# Swapping antibody side chains against a Bacillus ArsR-type protein

Our target is an HTH arsR-type domain-containing protein from Bacillus.

Target sequence: MTNVFYMELNDLNHELERSAEILRVLAHPVRLQIVHQLVRKQTLNVTELQQILTLPQSTVSQHLHKMRNHKVLSHERKGTEVFYRVDDKQVKQALYVLMG

Starting antibody Fv, numbered sequentially along each chain: VH: EVQLVQSGAEVKKPGESLKISCKGSGYSITEYTTGWVRQMPGEGLEWLGIIEPVLGTKKYSPSFQGQVTISVDKSINTAYLHWSSLKASDTAMYFCARDLENFFSEGGGSDTFSPWGQGTLVTVSS VL: EIQMTQSPSTLSASVGDRVTITCRASQSVREYLAWYQQKPGKAPKLLIYKASSLQSGVPSRFSASGSGTEFTLTISGLQPDDFATYYCQQYFLPILAFGQGTKVEIK

This is the structural model for those sequences.
Amino acid sequence: MTNVFYMELNDLNHELERSAEILRVLAHPVRLQIVHQLVRKQTLNVTELQQILTLPQSTVSQHLHKMRNHKVLSHERKGTEVFYRVDDKQVKQALYVLMG
Amino acid sequence: EVQLVQSGAEVKKPGESLKISCKGSGYSITEYTTGWVRQMPGEGLEWLGIIEPVLGTKKYSPSFQGQVTISVDKSINTAYLHWSSLKASDTAMYFCARDLENFFSEGGGSDTFSPWGQGTLVTVSS
Amino acid sequence: EIQMTQSPSTLSASVGDRVTITCRASQSVREYLAWYQQKPGKAPKLLIYKASSLQSGVPSRFSASGSGTEFTLTISGLQPDDFATYYCQQYFLPILAFGQGTKVEIK
Repeated sequence: MTNVFYMELNDLNHELERSAEILRVLAHPVRLQIVHQLVRKQTLNVTELQQILTLPQSTVSQHLHKMRNHKVLSHERKGTEVFYRVDDKQVKQALYVLMG
Repeated sequence: EVQLVQSGAEVKKPGESLKISCKGSGYSITEYTTGWVRQMPGEGLEWLGIIEPVLGTKKYSPSFQGQVTISVDKSINTAYLHWSSLKASDTAMYFCARDLENFFSEGGGSDTFSPWGQGTLVTVSS
Repeated sequence: EIQMTQSPSTLSASVGDRVTITCRASQSVREYLAWYQQKPGKAPKLLIYKASSLQSGVPSRFSASGSGTEFTLTISGLQPDDFATYYCQQYFLPILAFGQGTKVEIK
């Protein structure tokens, strides 16, 4: 009884911490733009994001690094290029609410 | 039925202001990107710009940046194209169009457009 | 800004003909290419999106292919309703661009 109740509260706390983490990572206009473009174009590499956003490579890479480290983005290597994508439904839903 | 109905033809003089409208029905303008296209007499299609829903983020073609303003009135489901001072070179047919996809769908909008308004002919002459 | 070049500018064809229109981009647009049809005095109509996907309600005689910088629109068995001007449009980069158009005329 007590152990089951404790586990349910602990699970909720972990989910709230993840949700807060996602919101903190999305709390930047460049990172919102990156997520938006990845949702629209499915996958993009750094060079393509530079062109779409008209930003320096170092700036785009810095934000991609942060988003990847917090698992807001995933990546796939295709030849010599790394392509990024958004697979997390929470991230996509958060974008839609904020852009809505 | 999803439709965009544009305001009627205009005949203006250089230096006058003008605001043409594009009223959406069968959908909410707050859920779809709206775009504007110019077609000069006997010529092809040219993108003017788009306005995304909610925040009203606008993206203009560099050729038109600063020459026209795109806006939306959500309360009457209407988009606008506005000139503060018309030039003879603004004589053209102007179309509005809706993004094919809902901005909030899984794809986040497409930047392709269907349906289109019927067009508004703007004539600017002395 | 991406330059879109269509060829030919004009073509003459007869009902029943197979016609092919080409669109070339100055740099890769991947598969983010659409095709529109416009008849005189009318608004454009979307035919193809994502390089090859047929829009709902568009006859199956229309098809398209390509990726990167080279794209084609094909009409197999041209009908009287198909005499119009056709435009390609890239939508990979945020500054959208149309080709200059290809007019399909009755021979």

Every effect we discuss comes from a prediction of how well the two proteins fit, so structures and outcomes alike are computed, not measured.

## 1. Light-chain Phe92Gly

If the binder takes on light-chain Phe92Gly, its engagement with the target will likely be severely impaired. In the starting design, our running best, this CDR-L3 ring rests against the target's Lys41, Leu44 and Glu48. Glycine has no side chain to cover that surface and makes a loop floppier. Either could explain why no reliable pose emerges, and we keep phenylalanine.

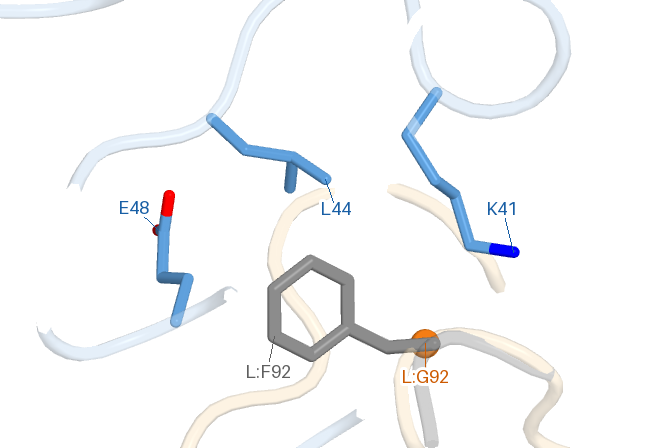
Light-chain Phe92Gly is laid onto the earlier pose, with the old side chain in gray, the new residue in orange and target Lys41, Leu44 and Glu48 in blue. These views use one predicted model apiece and draw its polar contacts as dashes; a bond that most other predictions lack is treated as absent in the text.

## 2. Light-chain Lys50His

With light-chain Lys50His, the binder is expected to bind about as tightly as the running best. This CDR-L2 lysine only grazes the target's Gln42, and histidine makes no lasting contact. There seems to be little to lose here, and lysine stays.

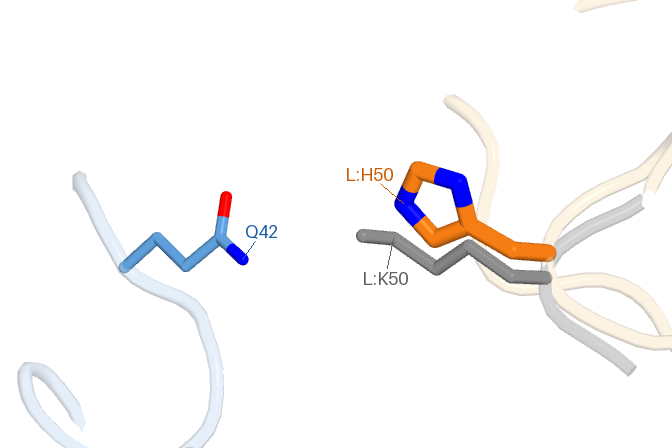
Light-chain Lys50His is shown beside target Gln42.

## 3. Heavy-chain Phe103Tyr

For the heavy-chain Phe103Tyr variant, predicted affinity holds steady. Both rings, in CDR-H3, lie against the target's His36 and Met99, and tyrosine adds a hydrogen bond to His36. Why no gain? Perhaps that bond only repays the cost of taking a polar group out of water. We stay with phenylalanine.

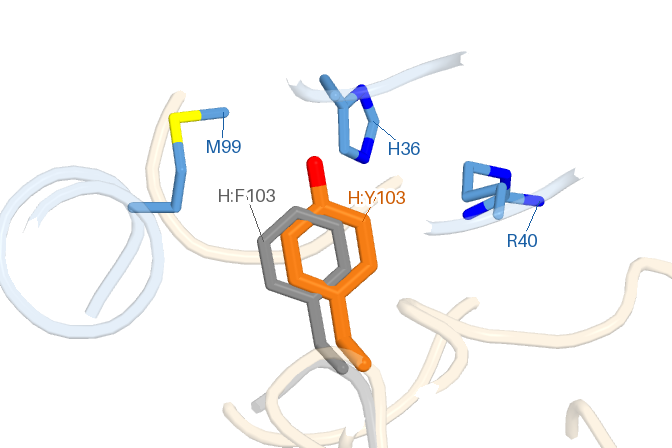
Heavy-chain Phe103Tyr is shown with target His36, Arg40 and Met99.

## 4. Heavy-chain Ser105Tyr + Gly107Leu + Asp111Glu + light-chain Phe92Leu

After heavy-chain Ser105Tyr + Gly107Leu + Asp111Glu + light-chain Phe92Leu, predicted affinity is sharply reduced, and the pose becomes uncertain. In CDR-H3, Ser105 had brushed the target's Tyr96, and Gly107 its Val39, Arg40 and Tyr96, so there may be little room for bulk. We also lengthen the acid that paired with target Arg40 and remove the CDR-L3 ring. We cannot single out a culprit, and none of the swaps is kept.

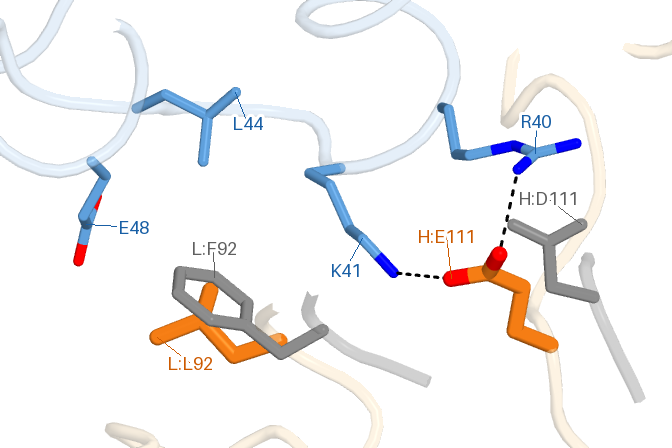
Light-chain Phe92Leu and heavy-chain Asp111Glu are shown with target Arg40, Lys41, Leu44 and Glu48.

## 5. Heavy-chain Ser105Ile

If the binder takes on heavy-chain Ser105Ile, its engagement will likely be preserved. Serine only skims the target's Tyr96, and isoleucine finds no consistent partner. A greasy side chain presumably earns nothing without a surface to bury against, so the running best stands.

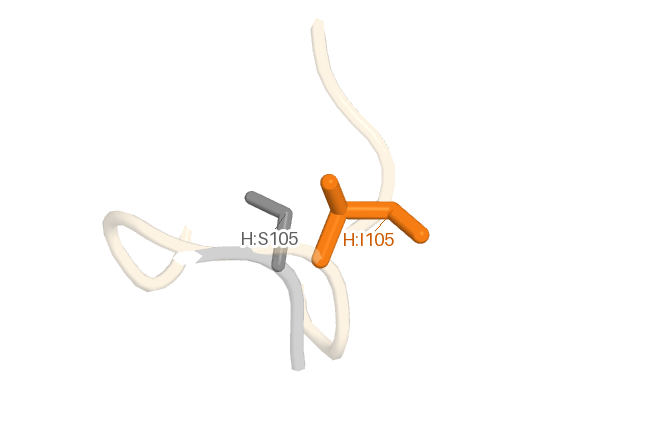
Heavy-chain Ser105Ile is shown with no target residue close enough to draw.

## 6. Heavy-chain Asn102Pro

With heavy-chain Asn102Pro, the binder is expected to bind more tightly. Neither residue holds a contact with the target, so look at the neighbors in CDR-H3. The Phe103 backbone gains a hydrogen bond to target Arg40, Phe104 reaches target His36, and Glu106 forms a salt bridge with target Lys92. Hydrogen bonds from the heavy-chain Gly108 backbone to target Arg40 and from light-chain Gln27 to target Gln51 disappear.

Proline restricts the backbone, so it may hold the loop in a shape that suits the target. This becomes the running best.

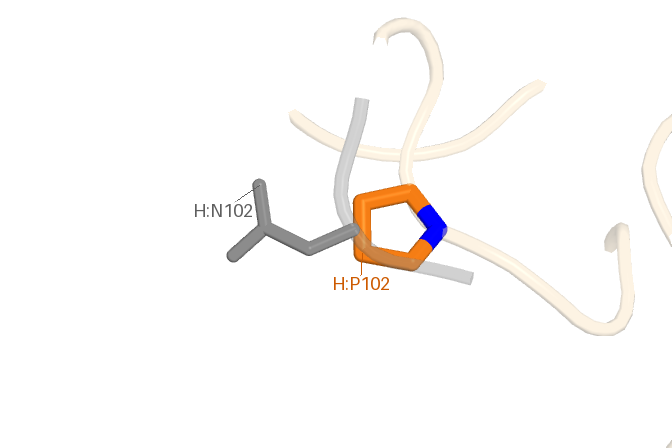
Heavy-chain Asn102Pro is shown with no target residue within drawing range.

## 7. Light-chain Phe92His

For the light-chain Phe92His variant, predicted affinity declines. Histidine stays against the target's Glu48 and hydrogen-bonds to it, but gives up Lys41 and Leu44. Elsewhere, heavy-chain Asp99 pairs with target Arg40, and the heavy-chain Phe103 backbone bonds to target His36. These polar gains apparently fail to replace the lost nonpolar packing, and we keep phenylalanine.

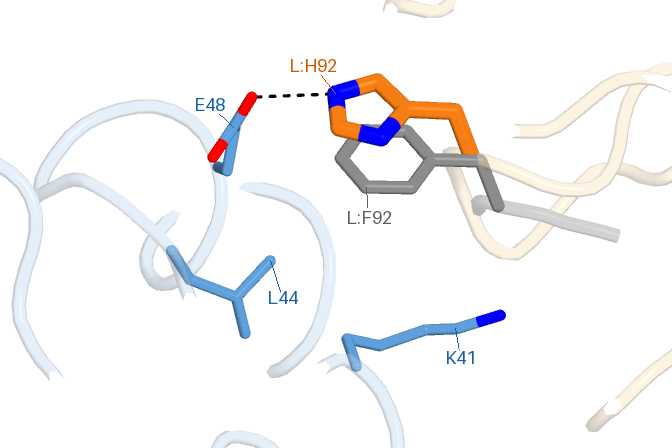
Light-chain Phe92His is shown with target Lys41, Leu44 and Glu48.

## 8. Heavy-chain Glu106Asp

After heavy-chain Glu106Asp, modelled affinity is reduced. Glutamate lies against the target's Val39 and Lys92 while forming a salt bridge with that lysine. Aspartate keeps the bridge and makes a backbone hydrogen bond to target Gln42, but, one carbon shorter, loses the packing. So reach seems to matter as well as charge, and glutamate remains.

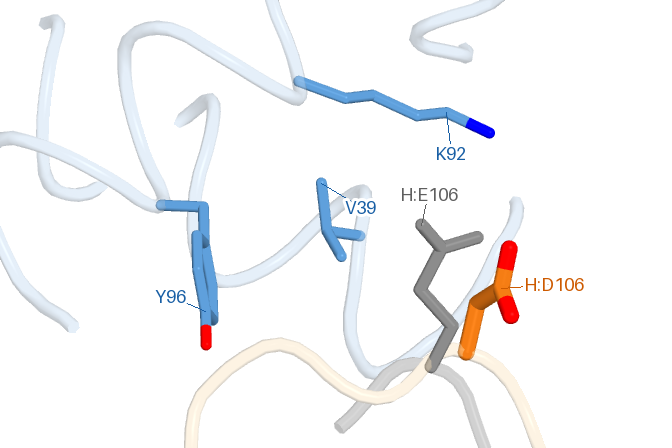
Heavy-chain Glu106Asp is shown with target Val39, Lys92 and Tyr96.

## 9. Heavy-chain Asp111Trp

If the binder takes on heavy-chain Asp111Trp, its engagement will likely be greatly impaired. In the running best, this CDR-H3 aspartate forms salt bridges with both Arg40 and Lys41 of the target. Tryptophan removes the charge and adds considerable bulk, which plausibly explains why no convincing pose is found. We discard the swap.

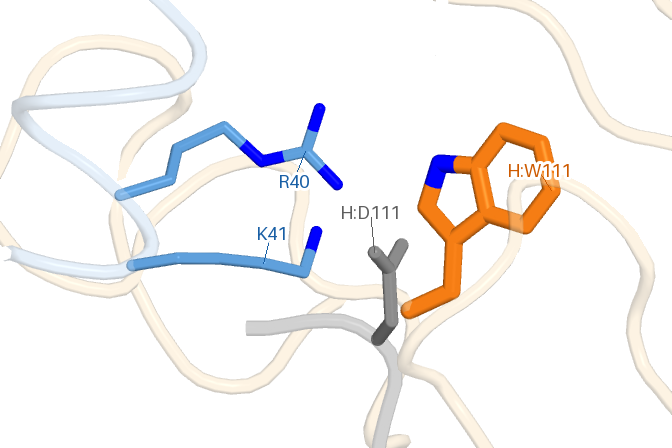
Heavy-chain Asp111Trp is shown with target Arg40 and Lys41.

## 10. Light-chain Phe92Tyr

With light-chain Phe92Tyr, the binder is expected to bind far less tightly. Like histidine, tyrosine touches and hydrogen-bonds to the target's Glu48 while losing Lys41 and Leu44. Heavy-chain Leu55 picks up target Met99. The hydroxyl may draw the ring off its nonpolar seat, though the contacts do not explain why this costs more than histidine. Phenylalanine stays.

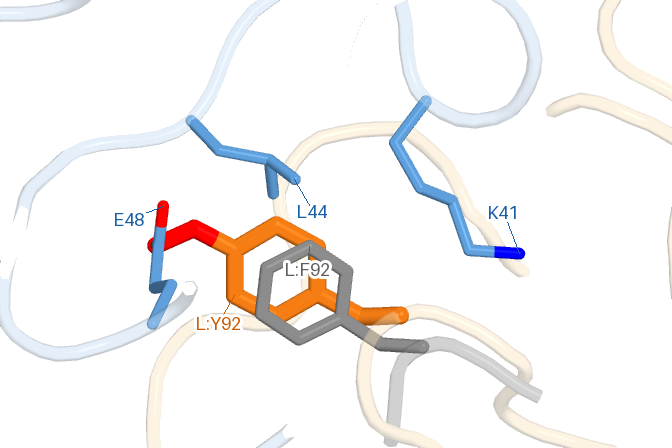
Light-chain Phe92Tyr is shown with target Lys41, Leu44 and Glu48.

## 11. Heavy-chain Asp111Tyr + light-chain Tyr32His + Leu93Phe + Pro94Ile

For the heavy-chain Asp111Tyr + light-chain Tyr32His + Leu93Phe + Pro94Ile variant, predicted affinity declines steeply, leaving no dependable pose. The aspartate had paired with target Arg40 and Lys41. On the light chain, Tyr32 had rested on target Lys41 and bonded to its backbone, while Leu93 and Pro94 had covered target Gln51 and Ile52, respectively. Losing the acid is a suspect, given design 9, but any of these swaps could contribute. We keep none.

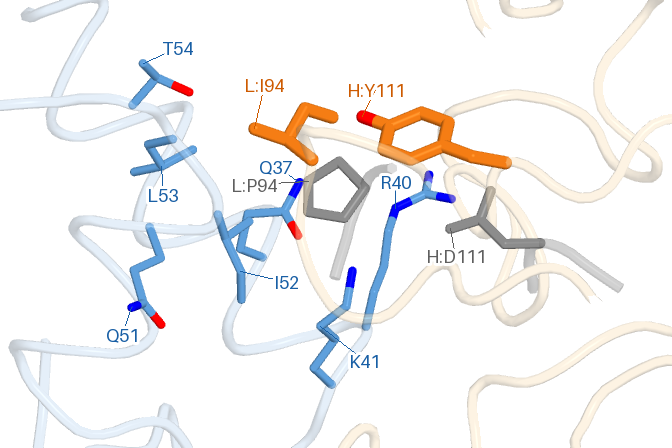
Heavy-chain Asp111Tyr and light-chain Pro94Ile are shown with target residues including Arg40, Lys41, Gln51 and Ile52.

## 12. Light-chain Leu93Gln

After light-chain Leu93Gln, predicted affinity is greatly reduced. Leucine in CDR-L3 sits against the target's Gln51, whereas glutamine only grazes Gln51 and Ile52. The two side chains are similar in size, which suggests that this spot rewards a nonpolar surface. We retain leucine.

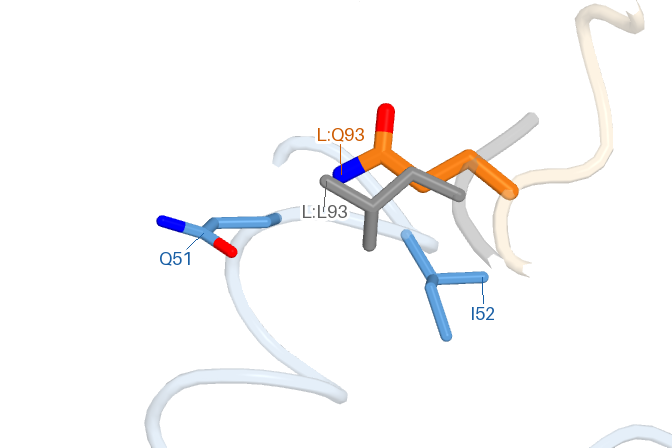
Light-chain Leu93Gln is shown with target Gln51 and Ile52.

## 13. Light-chain Phe92Arg

If the binder takes on light-chain Phe92Arg, its engagement will likely be impaired. Arginine lies against the target's Glu48 and forms a salt bridge with it, but again Lys41 and Leu44 are left behind.

The heavy-chain gains of design 7 return, and light-chain Arg30 meets target Phe83. Meanwhile, heavy-chain Val54 leaves target Met99, and heavy-chain Phe103 loses its bond to target Arg40. Even a complementary charge seems a poor trade for the phenyl ring, so the running best is unchanged.

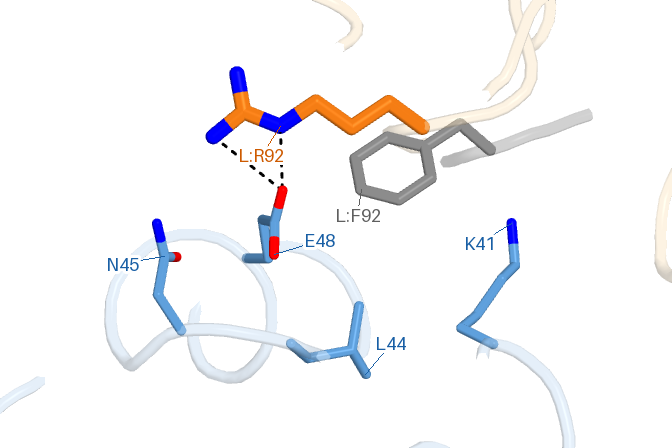
Light-chain Phe92Arg is shown with target Lys41, Leu44, Asn45 and Glu48.

## 14. Heavy-chain Phe104Val

With heavy-chain Phe104Val, the binder is expected to bind more tightly. Phenylalanine touches the target's His36, Tyr96, Met99 and Gly100. Valine keeps the last three and trades His36 for Leu95. Nearby, heavy-chain Phe103 gains a backbone hydrogen bond to target His36 and packing against Met99. Heavy-chain Ser110 settles against target Arg40, although Asp111 loses its bridge to target Lys41.

The smaller side chain may let CDR-H3 nestle closer to the target's C-terminal helix. This is our new running best.

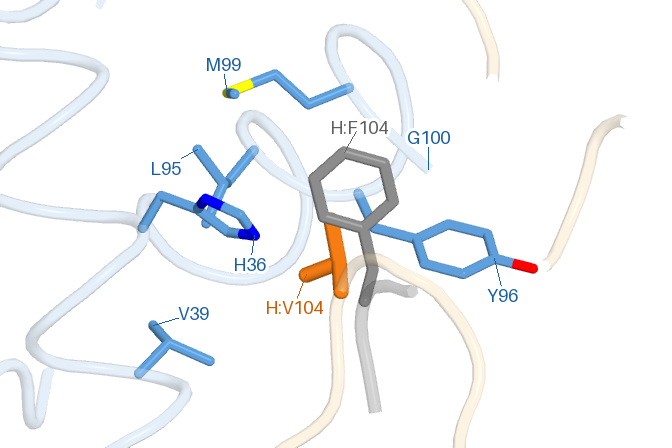
Heavy-chain Phe104Val is shown with target His36, Val39, Leu95, Tyr96, Met99 and Gly100.

## 15. Heavy-chain Thr33Ser + Ser110Gly + Ser114Asp + light-chain Tyr32Phe

For the heavy-chain Thr33Ser + Ser110Gly + Ser114Asp + light-chain Tyr32Phe variant, predicted affinity improves. Heavy-chain positions 33, in CDR-H1, and 114, in CDR-H3, have no stable target contact before or after. Gly110 only brushes target Arg40 and Lys41, where serine had rested on Arg40. In CDR-L1, Phe32 still covers target Lys41 but lacks tyrosine's hydrogen bond to its backbone.

Heavy-chain Asp99 gains a salt bridge to target Arg40, which may help, though it also appeared in designs 7 and 13. We cannot credit any one swap, and all four carry forward.

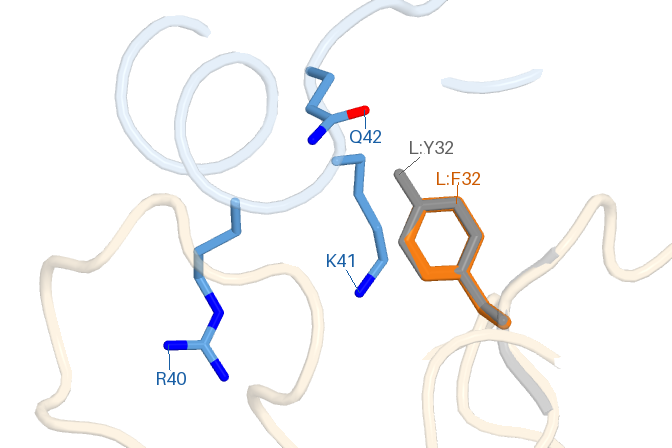
Light-chain Tyr32Phe is shown with target Arg40, Lys41 and Gln42.

## What this target asks of a binder

Design 15 is the best overall, with a confidently modelled interface and far better predicted binding than the start. It carries heavy-chain Thr33Ser + Asn102Pro + Phe104Val + Ser110Gly + Ser114Asp + light-chain Tyr32Phe.

Final sequence: VH: EVQLVQSGAEVKKPGESLKISCKGSGYSITEYSTGWVRQMPGEGLEWLGIIEPVLGTKKYSPSFQGQVTISVDKSINTAYLHWSSLKASDTAMYFCARDLEPFVSEGGGGDTFDPWGQGTLVTVSS VL: EIQMTQSPSTLSASVGDRVTITCRASQSVREFLAWYQQKPGKAPKLLIYKASSLQSGVPSRFSASGSGTEFTLTISGLQPDDFATYYCQQYFLPILAFGQGTKVEIK

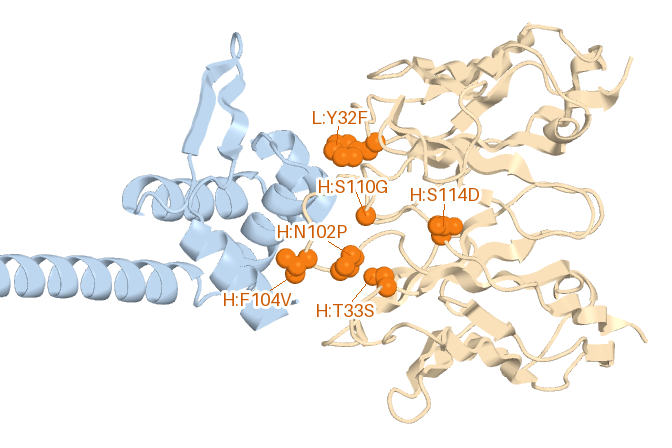
The whole final complex is shown with the target in pale blue, the binder in pale orange and the side chains that differ from the start as orange spheres.

On the light chain, the predictions favor nonpolar cover: Phe92 across target Lys41, Leu44, Glu48 and Ile52, with Leu93 against target Gln51 and Ile52. Light-chain Phe32 and Pro94 extend that cover and Arg30 pairs with target Glu48, though their individual worth is untested.

On the heavy chain, they favor proline at 102 and a compact valine at 104 against the target's Leu95, Tyr96 and Met99, with either phenylalanine or tyrosine at 103 beside target His36. Acids meet the target's basic residues: Asp111 joins Asp99 at Arg40, and the longer Glu106 reaches Lys92.

The predictions argue against glycine, polar or charged replacements for light-chain Phe92, a polar replacement for light-chain Leu93, shortening heavy-chain Glu106, and a bulky aromatic in place of heavy-chain Asp111. Above all, they discourage giving up nonpolar packing at light-chain 92 to win a hydrogen bond or salt bridge.